User: What is the target, and where does the binder sit?

Expert: It is a Paenibacillus protein annotated as a serine kinase, possibly just one domain. The site spans helices, strands and a loop, mixing lysines, small polar residues and hydrophobic side chains.

User: Here is the target: MVNHKVTVLNQMGLHTRPVKEIVKTAGGFRSEILIKRETKTANAKSFVSTIALGAARGTELLLTAEGEDEEQALREIVELFENKFGED

And the starting antibody Fv: VH: EVQLQQSGAELVRPGASVKLSCKASGYTVTYIEMHWVKQTPVHGLEWIGAINPLYGLTVYNQKFKGKATLTADISSTTAYMELRSLTSEDSAVYFCISFNVVTALDYWGQGTTLTVSS VL: DIVMTQSPSSLAVSAGEKVTLSCKSSQSLLIEETKRNQLAWYQQKPGLSPTLLIYWGSNRHSGVPDRFTGSGSGTDFTLTITSVQAEDLAVYYCKQHEGFWTFGGGTKLEIK

Predicted structure:
Amino acid sequence: MVNHKVTVLNQMGLHTRPVKEIVKTAGGFRSEILIKRETKTANAKSFVSTIALGAARGTELLLTAEGEDEEQALREIVELFENKFGED
Amino acid sequence: EVQLQQSGAELVRPGASVKLSCKASGYTVTYIEMHWVKQTPVHGLEWIGAINPLYGLTVYNQKFKGKATLTADISSTTAYMELRSLTSEDSAVYFCISFNVVTALDYWGQGTTLTVSS
Amino acid sequence: DIVMTQSPSSLAVSAGEKVTLSCKSSQSLLIEETKRNQLAWYQQKPGLSPTLLIYWGSNRHSGVPDRFTGSGSGTDFTLTITSVQAEDLAVYYCKQHEGFWTFGGGTKLEIK
């Protein structure tokens, strides 16, 4: 299992479009990918779970990945956050 | 194989609240979301919302915010939906659905008929 | 919201005939990395709950007869029944899980 802290950097936060990008990217990996906001945990392969985090700009999240492709999965999801999901 | 047993039909008066239950068996909780759907002849199938029973995370269709409240008790493997301030528009068949976010397989309960009548 | 449009709204056919049901989404449901579509088909027989027929656009659920075939990708999807039987009397729905769940309006299939 690998993990990495990220911060939501884009102005609109995790609204519909960034969440769809996360879900599509996570769906391409075999690893379990979780996004934790404080006590709330979402499976990154689920749109409804991930959008429900309600993560606004500035929210800190813990990403975890566990499985055979865990390092690549984590790196690609982290990259989405760092690139602000192509927004701003 | 997942099996969902929903609570029995309800006949209630306008203004009341009702709490519907959905007991699950035969599933692994790790990847499961419990979804709720309303069915009427006029609107067909309408998604109400979902709850992750392991982590308690809920999300609602905007149309049902304020109307529906989703909860789950992982120890009894039971999901609940409370509908409040009932009107005749809430008369419907309500389904619970277990959805596996990894496999995309789902299983539906048998439905609960709610009749709101004065 | 992703709008799901089904056609026809109803049809009646004789047993043994081939039928084709259409489902169109207002946005692509395809995941390019896996080639899976976030689209399911359901059968709802009179008085019963819906049951899953097809998931990921084209994968037949366990126990579903071979005469049911899901096809299409992106925005256009088809459910084909190659030899309709009397027990296929039902309403057929499509649903997407790309976003907040939305269902098509259904196609009612009757057997003459």

How should I read the results?

Expert: Structures and binding changes alike are computed, not measured. Numbering runs sequentially along each chain. Binder residues are marked VH or VL; unmarked ones are the target's.

User: VL E98, in CDR-L3, rests against K20. If we swap in E98L, does the binder hold on any differently?

Expert: Yes, its predicted hold weakens. The binder docks differently, with leucine only grazing T41 and S49. An acid probably suits the positive lysine better.

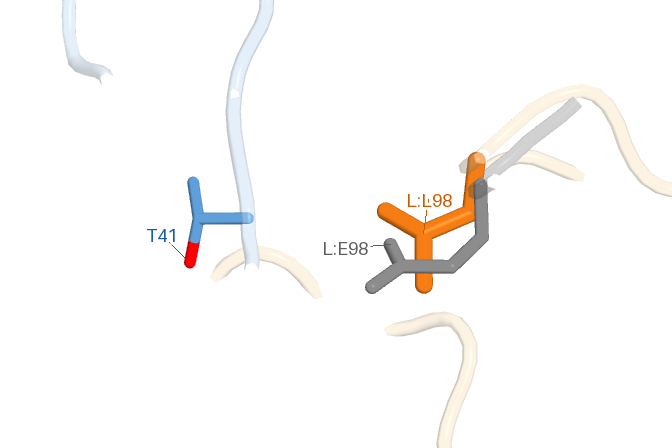
VL E98L near T41, with the old side chain gray, the new one orange and target residues blue. In every panel, a dashed line is a polar contact in that particular model; the text counts only contacts that most of the models share.

User: VL F100, in CDR-L3, packs against F47 and I51. Does F100P weaken or strengthen the association?

Expert: It weakens it greatly in the prediction. Proline keeps F47 but loses I51, and VH contacts rearrange. This hydrophobic patch seems to need a larger side chain.

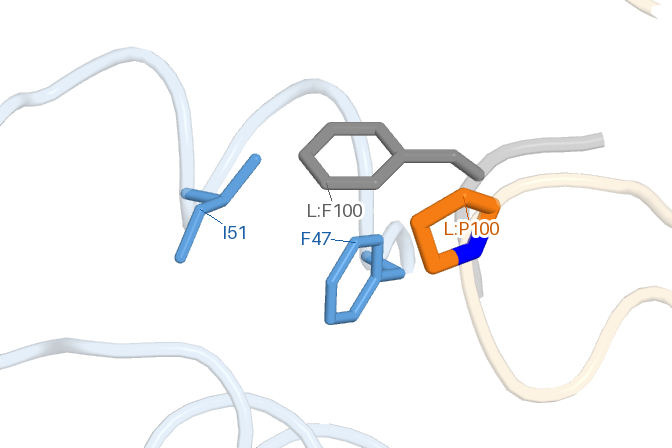
VL F100P with F47 and I51.

User: VH E33, in CDR-H1, hydrogen-bonds to S46 and S49. Does E33Y weaken binding?

Expert: Yes, predicted binding falls sharply, and no reliable pose emerges. A bulky ring probably cannot reproduce glutamate's fit against the serines.

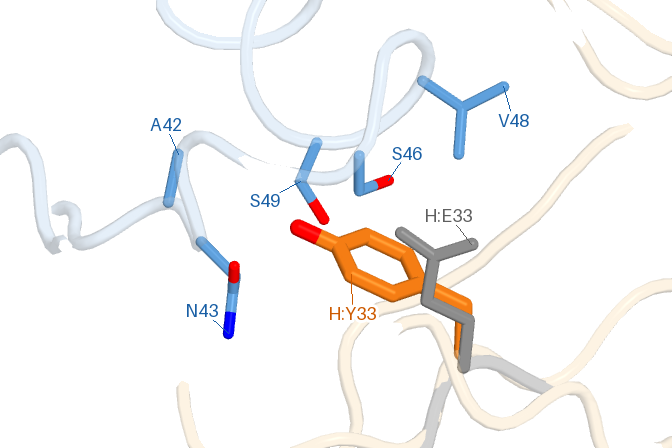
VH E33Y overlaid on the earlier pose, near S46, V48 and S49.

User: VL T34, in CDR-L1, brushes G27 and G28. Does T34L weaken or strengthen binding?

Expert: It strengthens predicted binding and becomes the current lead. Leucine settles against G28 and VL I31 against G27, while VH E33 loses a hydrogen bond to S49. Glycines leave room for close packing, though that may not explain the gain.

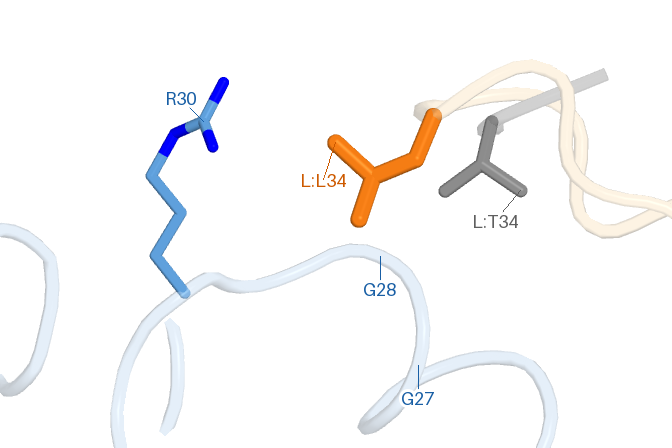
VL T34L with G27, G28 and R30.

User: Back to VL F100, over F47 and I51. Does F100V change the current lead's hold?

Expert: Yes, the modelled hold is far weaker. Valine makes no lasting contact and the pose shifts. Like proline, it is probably too short to cover the patch.

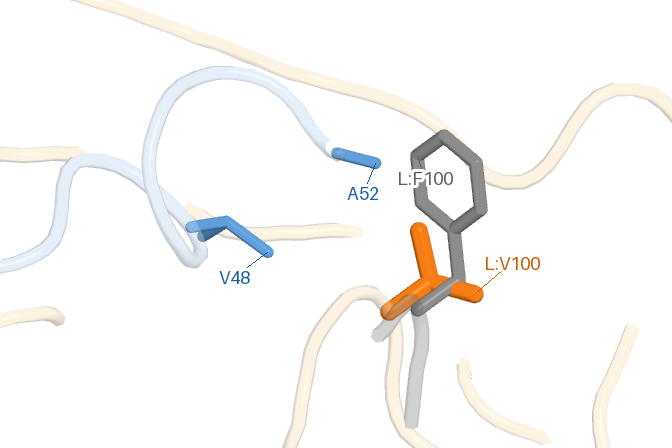
VL F100V near V48 and A52.

User: VL E98 now only skims K20 and F47. Does E98L weaken or strengthen the association in this setting?

Expert: It is predicted to weaken it greatly. Again the binder docks differently, leaving leucine faintly touching T41 and S49. The charge may help orient the binder even without close contact.

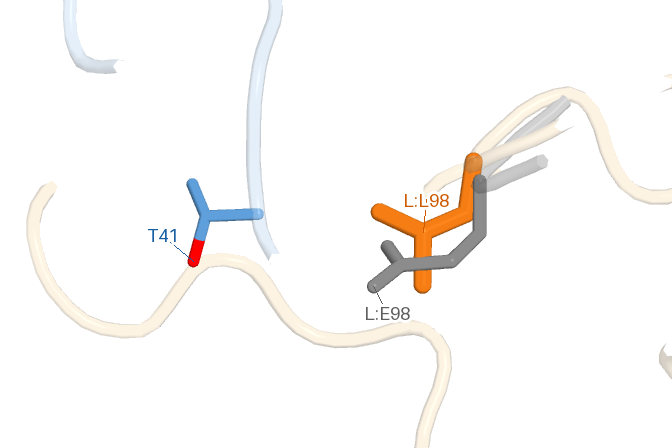
VL E98L near T41.

User: VH Y55, in CDR-H2, lies against T41. Does Y55F weaken binding?

Expert: Yes, according to the prediction. The pose shifts, the ring meets K24, and hydrogen bonds from VH Y31 to E32 and VH E33 to the S49 backbone disappear. Tyrosine's hydroxyl may favor the position by T41.

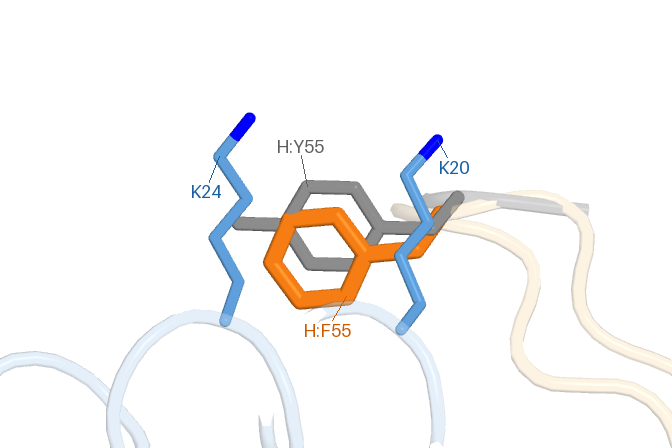
VH Y55F near K20 and K24.

User: VH E33 hydrogen-bonds to S46 and the S49 backbone, and packs against V48. Does E33D weaken or strengthen binding?

Expert: It weakens predicted binding severely. Aspartate still reaches S46 and V48, but bonds to the backbone of V48 instead of S49 as the pose shifts. The charge is unchanged, so glutamate's length seems important.

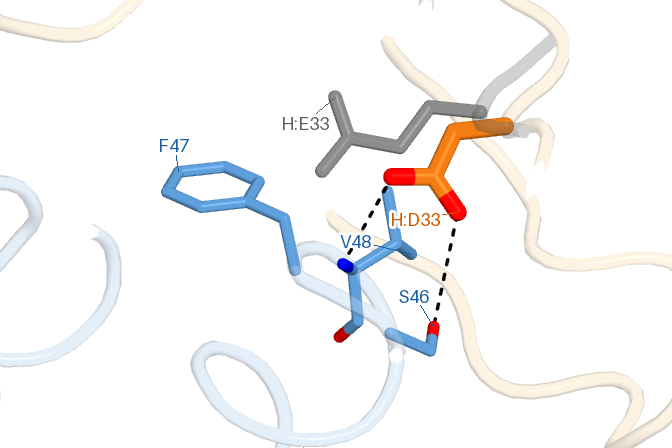
VH E33D with S46, F47 and V48.

User: VH A50, in CDR-H2, just reaches V48. With A50V, is the hold any different?

Expert: Yes, it is predicted to be much poorer, with no dependable pose. There is probably no room for a branched side chain beside V48.

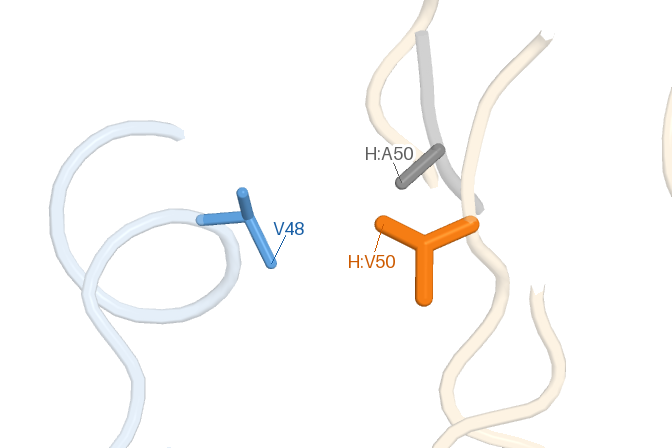
VH A50V with V48.

User: VH N52, in CDR-H2, lightly touches S49. Does N52Q weaken or strengthen the association?

Expert: It weakens the computed association. Glutamine ends up against F47 in a different pose, suggesting that the longer amide fits poorly beside S49.

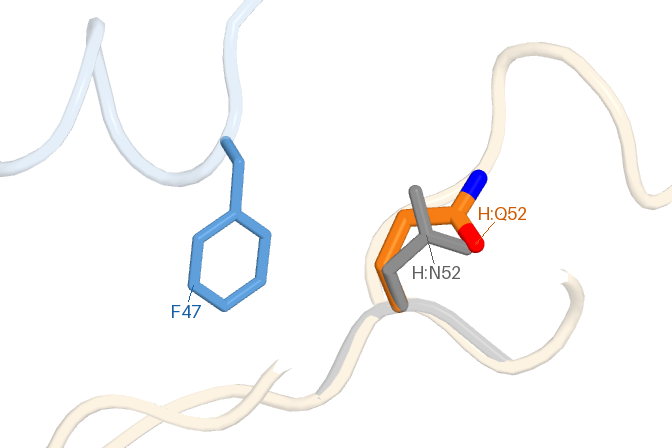
VH N52Q near F47.

User: At that same light contact with S49, does VH N52D weaken binding?

Expert: No, it strengthens predicted binding and joins the current lead. Aspartate packs against S49 and hydrogen-bonds to it. VH Y31 trades E32 for N43, VH A50 replaces VH H35 against V48, and VH E33 packs against S46 but loses its S49 backbone bond. A carboxylate of asparagine's size is probably a better partner for serine's hydroxyl.

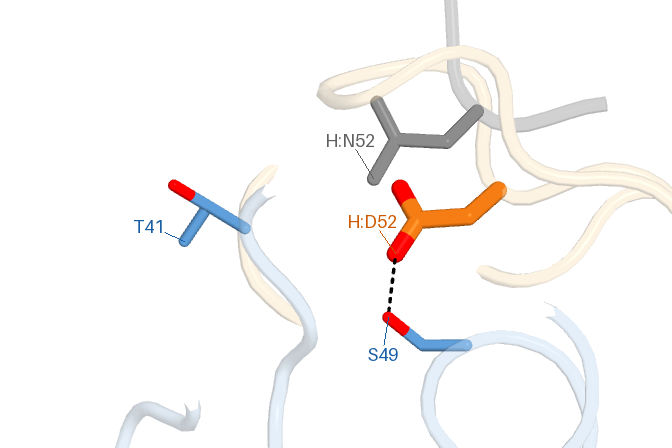
VH N52D with T41 and S49.

User: VH Y55 still lies against T41. Does Y55L weaken or strengthen binding?

Expert: It weakens it considerably in the model. Leucine touches T41 and A42, but VH D52 loses S49. Since phenylalanine also fell short, both ring and hydroxyl may help position this loop.

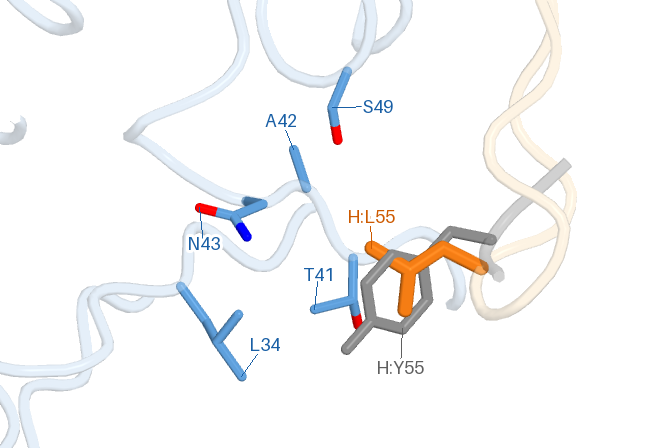
VH Y55L with target residues L34, T41, A42 and S49.

User: In CDR-H2, VH I51 grazes V48, while VH L57 covers K40, A42, S49 and A52. Do I51T and L57T together change the hold?

Expert: Yes, the predicted hold drops steeply. VH T51 still grazes V48, but VH T57 keeps only A52. Lost hydrophobic coverage is a plausible cause, though this step cannot separate the replacements.

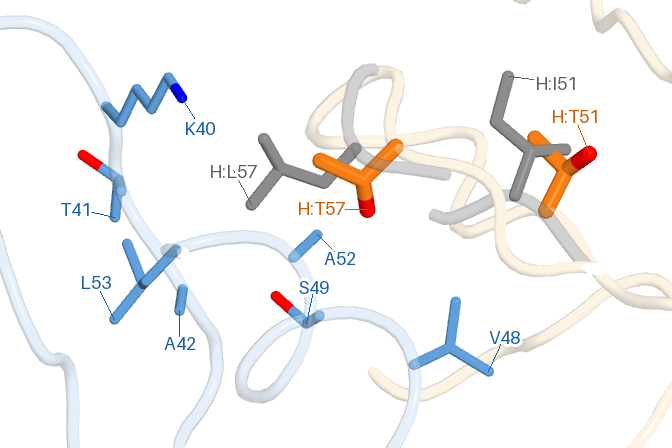
VH I51T and L57T with K40, A42, V48, S49 and A52.

User: VH V101, in CDR-H3, packs against K45 and S46, and VL G99, in CDR-L3, brushes F47. Does VH V101W with VL G99M weaken or strengthen the association?

Expert: The pair is predicted to weaken it. Tryptophan lies against K20, V23, K24 and F47, methionine finds no stable partner, and VL I31 loses K24. Added bulk may disturb the fit, but neither replacement can be singled out.

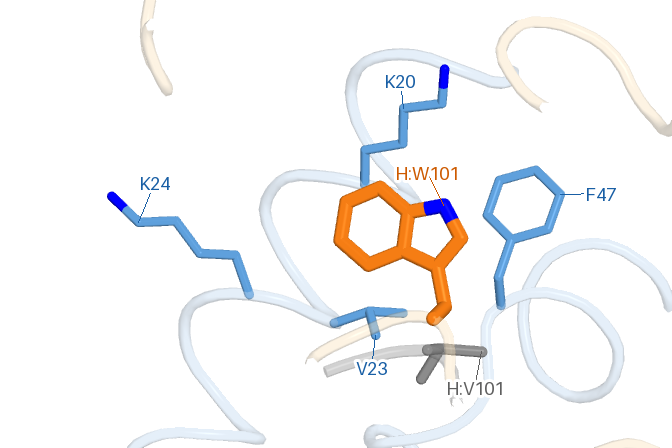
VH V101W with K20, V23, K24 and F47.

User: VH D52 hydrogen-bonds to S49. Does D52F weaken binding?

Expert: Yes, by a large predicted margin. The ring packs against V48 and S49 in a shifted pose but cannot make that hydrogen bond. A short polar partner seems preferable.

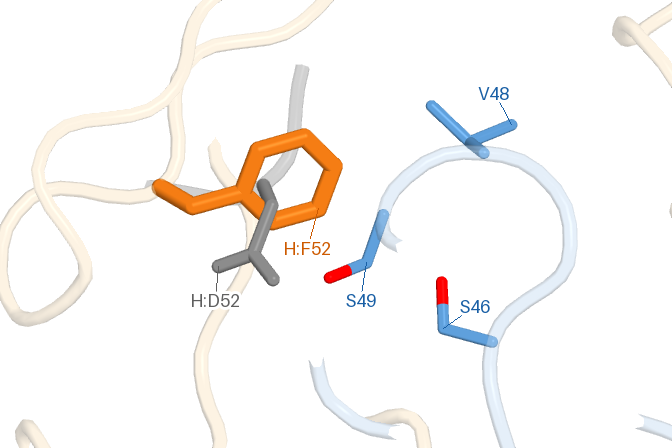
VH D52F with S46, V48 and S49.

User: VL L34 rests against G28. Does L34S weaken or strengthen binding?

Expert: Neither; predicted binding is steady, and the current lead keeps leucine. Serine makes no persistent contact, so the G28 packing looks dispensable here and does not readily explain the earlier gain.

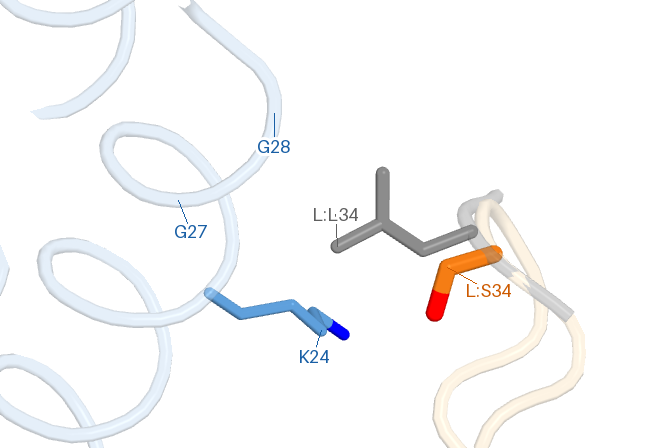
VL L34S with K24, G27 and G28.

User: VH Y31, in CDR-H1, packs against N43, while VH G56, in CDR-H2, has no regular target contact. Do Y31H and G56D together change the hold?

Expert: Yes, the predicted hold improves, and both enter the current lead. Histidine hydrogen-bonds to N43, while aspartate stays out of steady contact. Imidazole suits an amide partner, but the credit cannot be divided between the replacements.

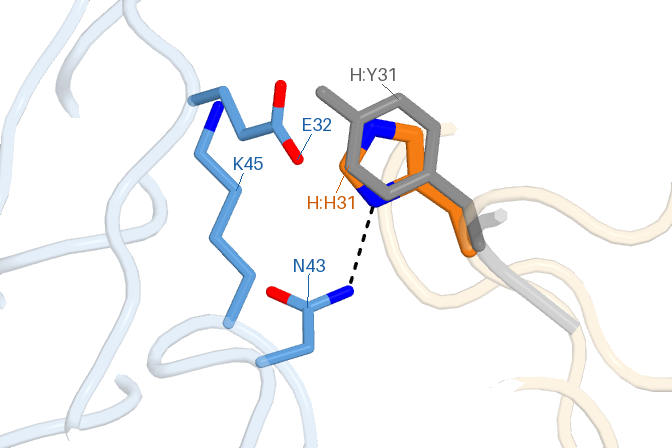
VH Y31H with E32, N43 and K45.

User: VH D52 bonds to S49, and VH V102, in CDR-H3, skims K45. Does D52S with V102A weaken or strengthen the association?

Expert: It weakens it greatly in the prediction. Neither new residue keeps a contact, the pose shifts, and VH H31 loses its bond to N43 despite new bonds to T39 and T41. Losing the S49 bond may matter, although V102A could contribute.

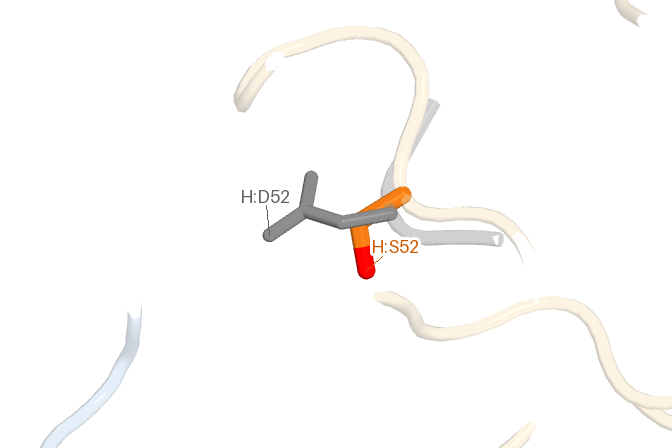
VH D52S, with no target residue close enough to draw.

User: Which design is best overall?

Expert: The one carrying VL T34L and VH Y31H, N52D and G56D. Its predicted binding is far better than the starting design's, and its interface is modelled with confidence.

Its sequences are: VH: EVQLQQSGAELVRPGASVKLSCKASGYTVTHIEMHWVKQTPVHGLEWIGAIDPLYDLTVYNQKFKGKATLTADISSTTAYMELRSLTSEDSAVYFCISFNVVTALDYWGQGTTLTVSS VL: DIVMTQSPSSLAVSAGEKVTLSCKSSQSLLIEELKRNQLAWYQQKPGLSPTLLIYWGSNRHSGVPDRFTGSGSGTDFTLTITSVQAEDLAVYYCKQHEGFWTFGGGTKLEIK

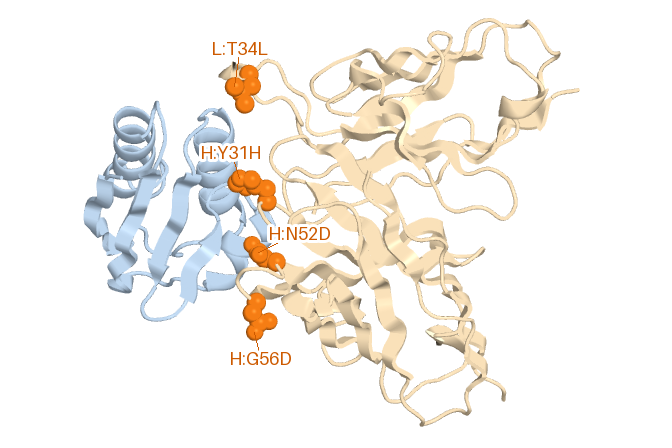
The final complex, with the target pale blue, the binder pale orange and the changed side chains as orange spheres.

User: What does this target want from a binder?

Expert: The predictions favor precisely sized acids at the serines: glutamate at VH 33 for S46 and aspartate at VH 52 for S49. They also favor VL E98, which forms salt bridges with K20 and K24 in the final model.

For packing, they favor phenylalanine at VL 100 against F47, tyrosine at VH 55 against T41, and small alanine at VH 50 beside V48. VH L57 over A42 and A52, compact VH V101 and hydrogen-bonding VH H31 look useful, but their evidence comes from paired replacements. VL 34 accepts leucine or serine.

The changes to avoid are resizing or neutralizing those acids, replacing VL F100 or VH Y55, and crowding V48. Added packing is not expected to help when it displaces the polar contacts.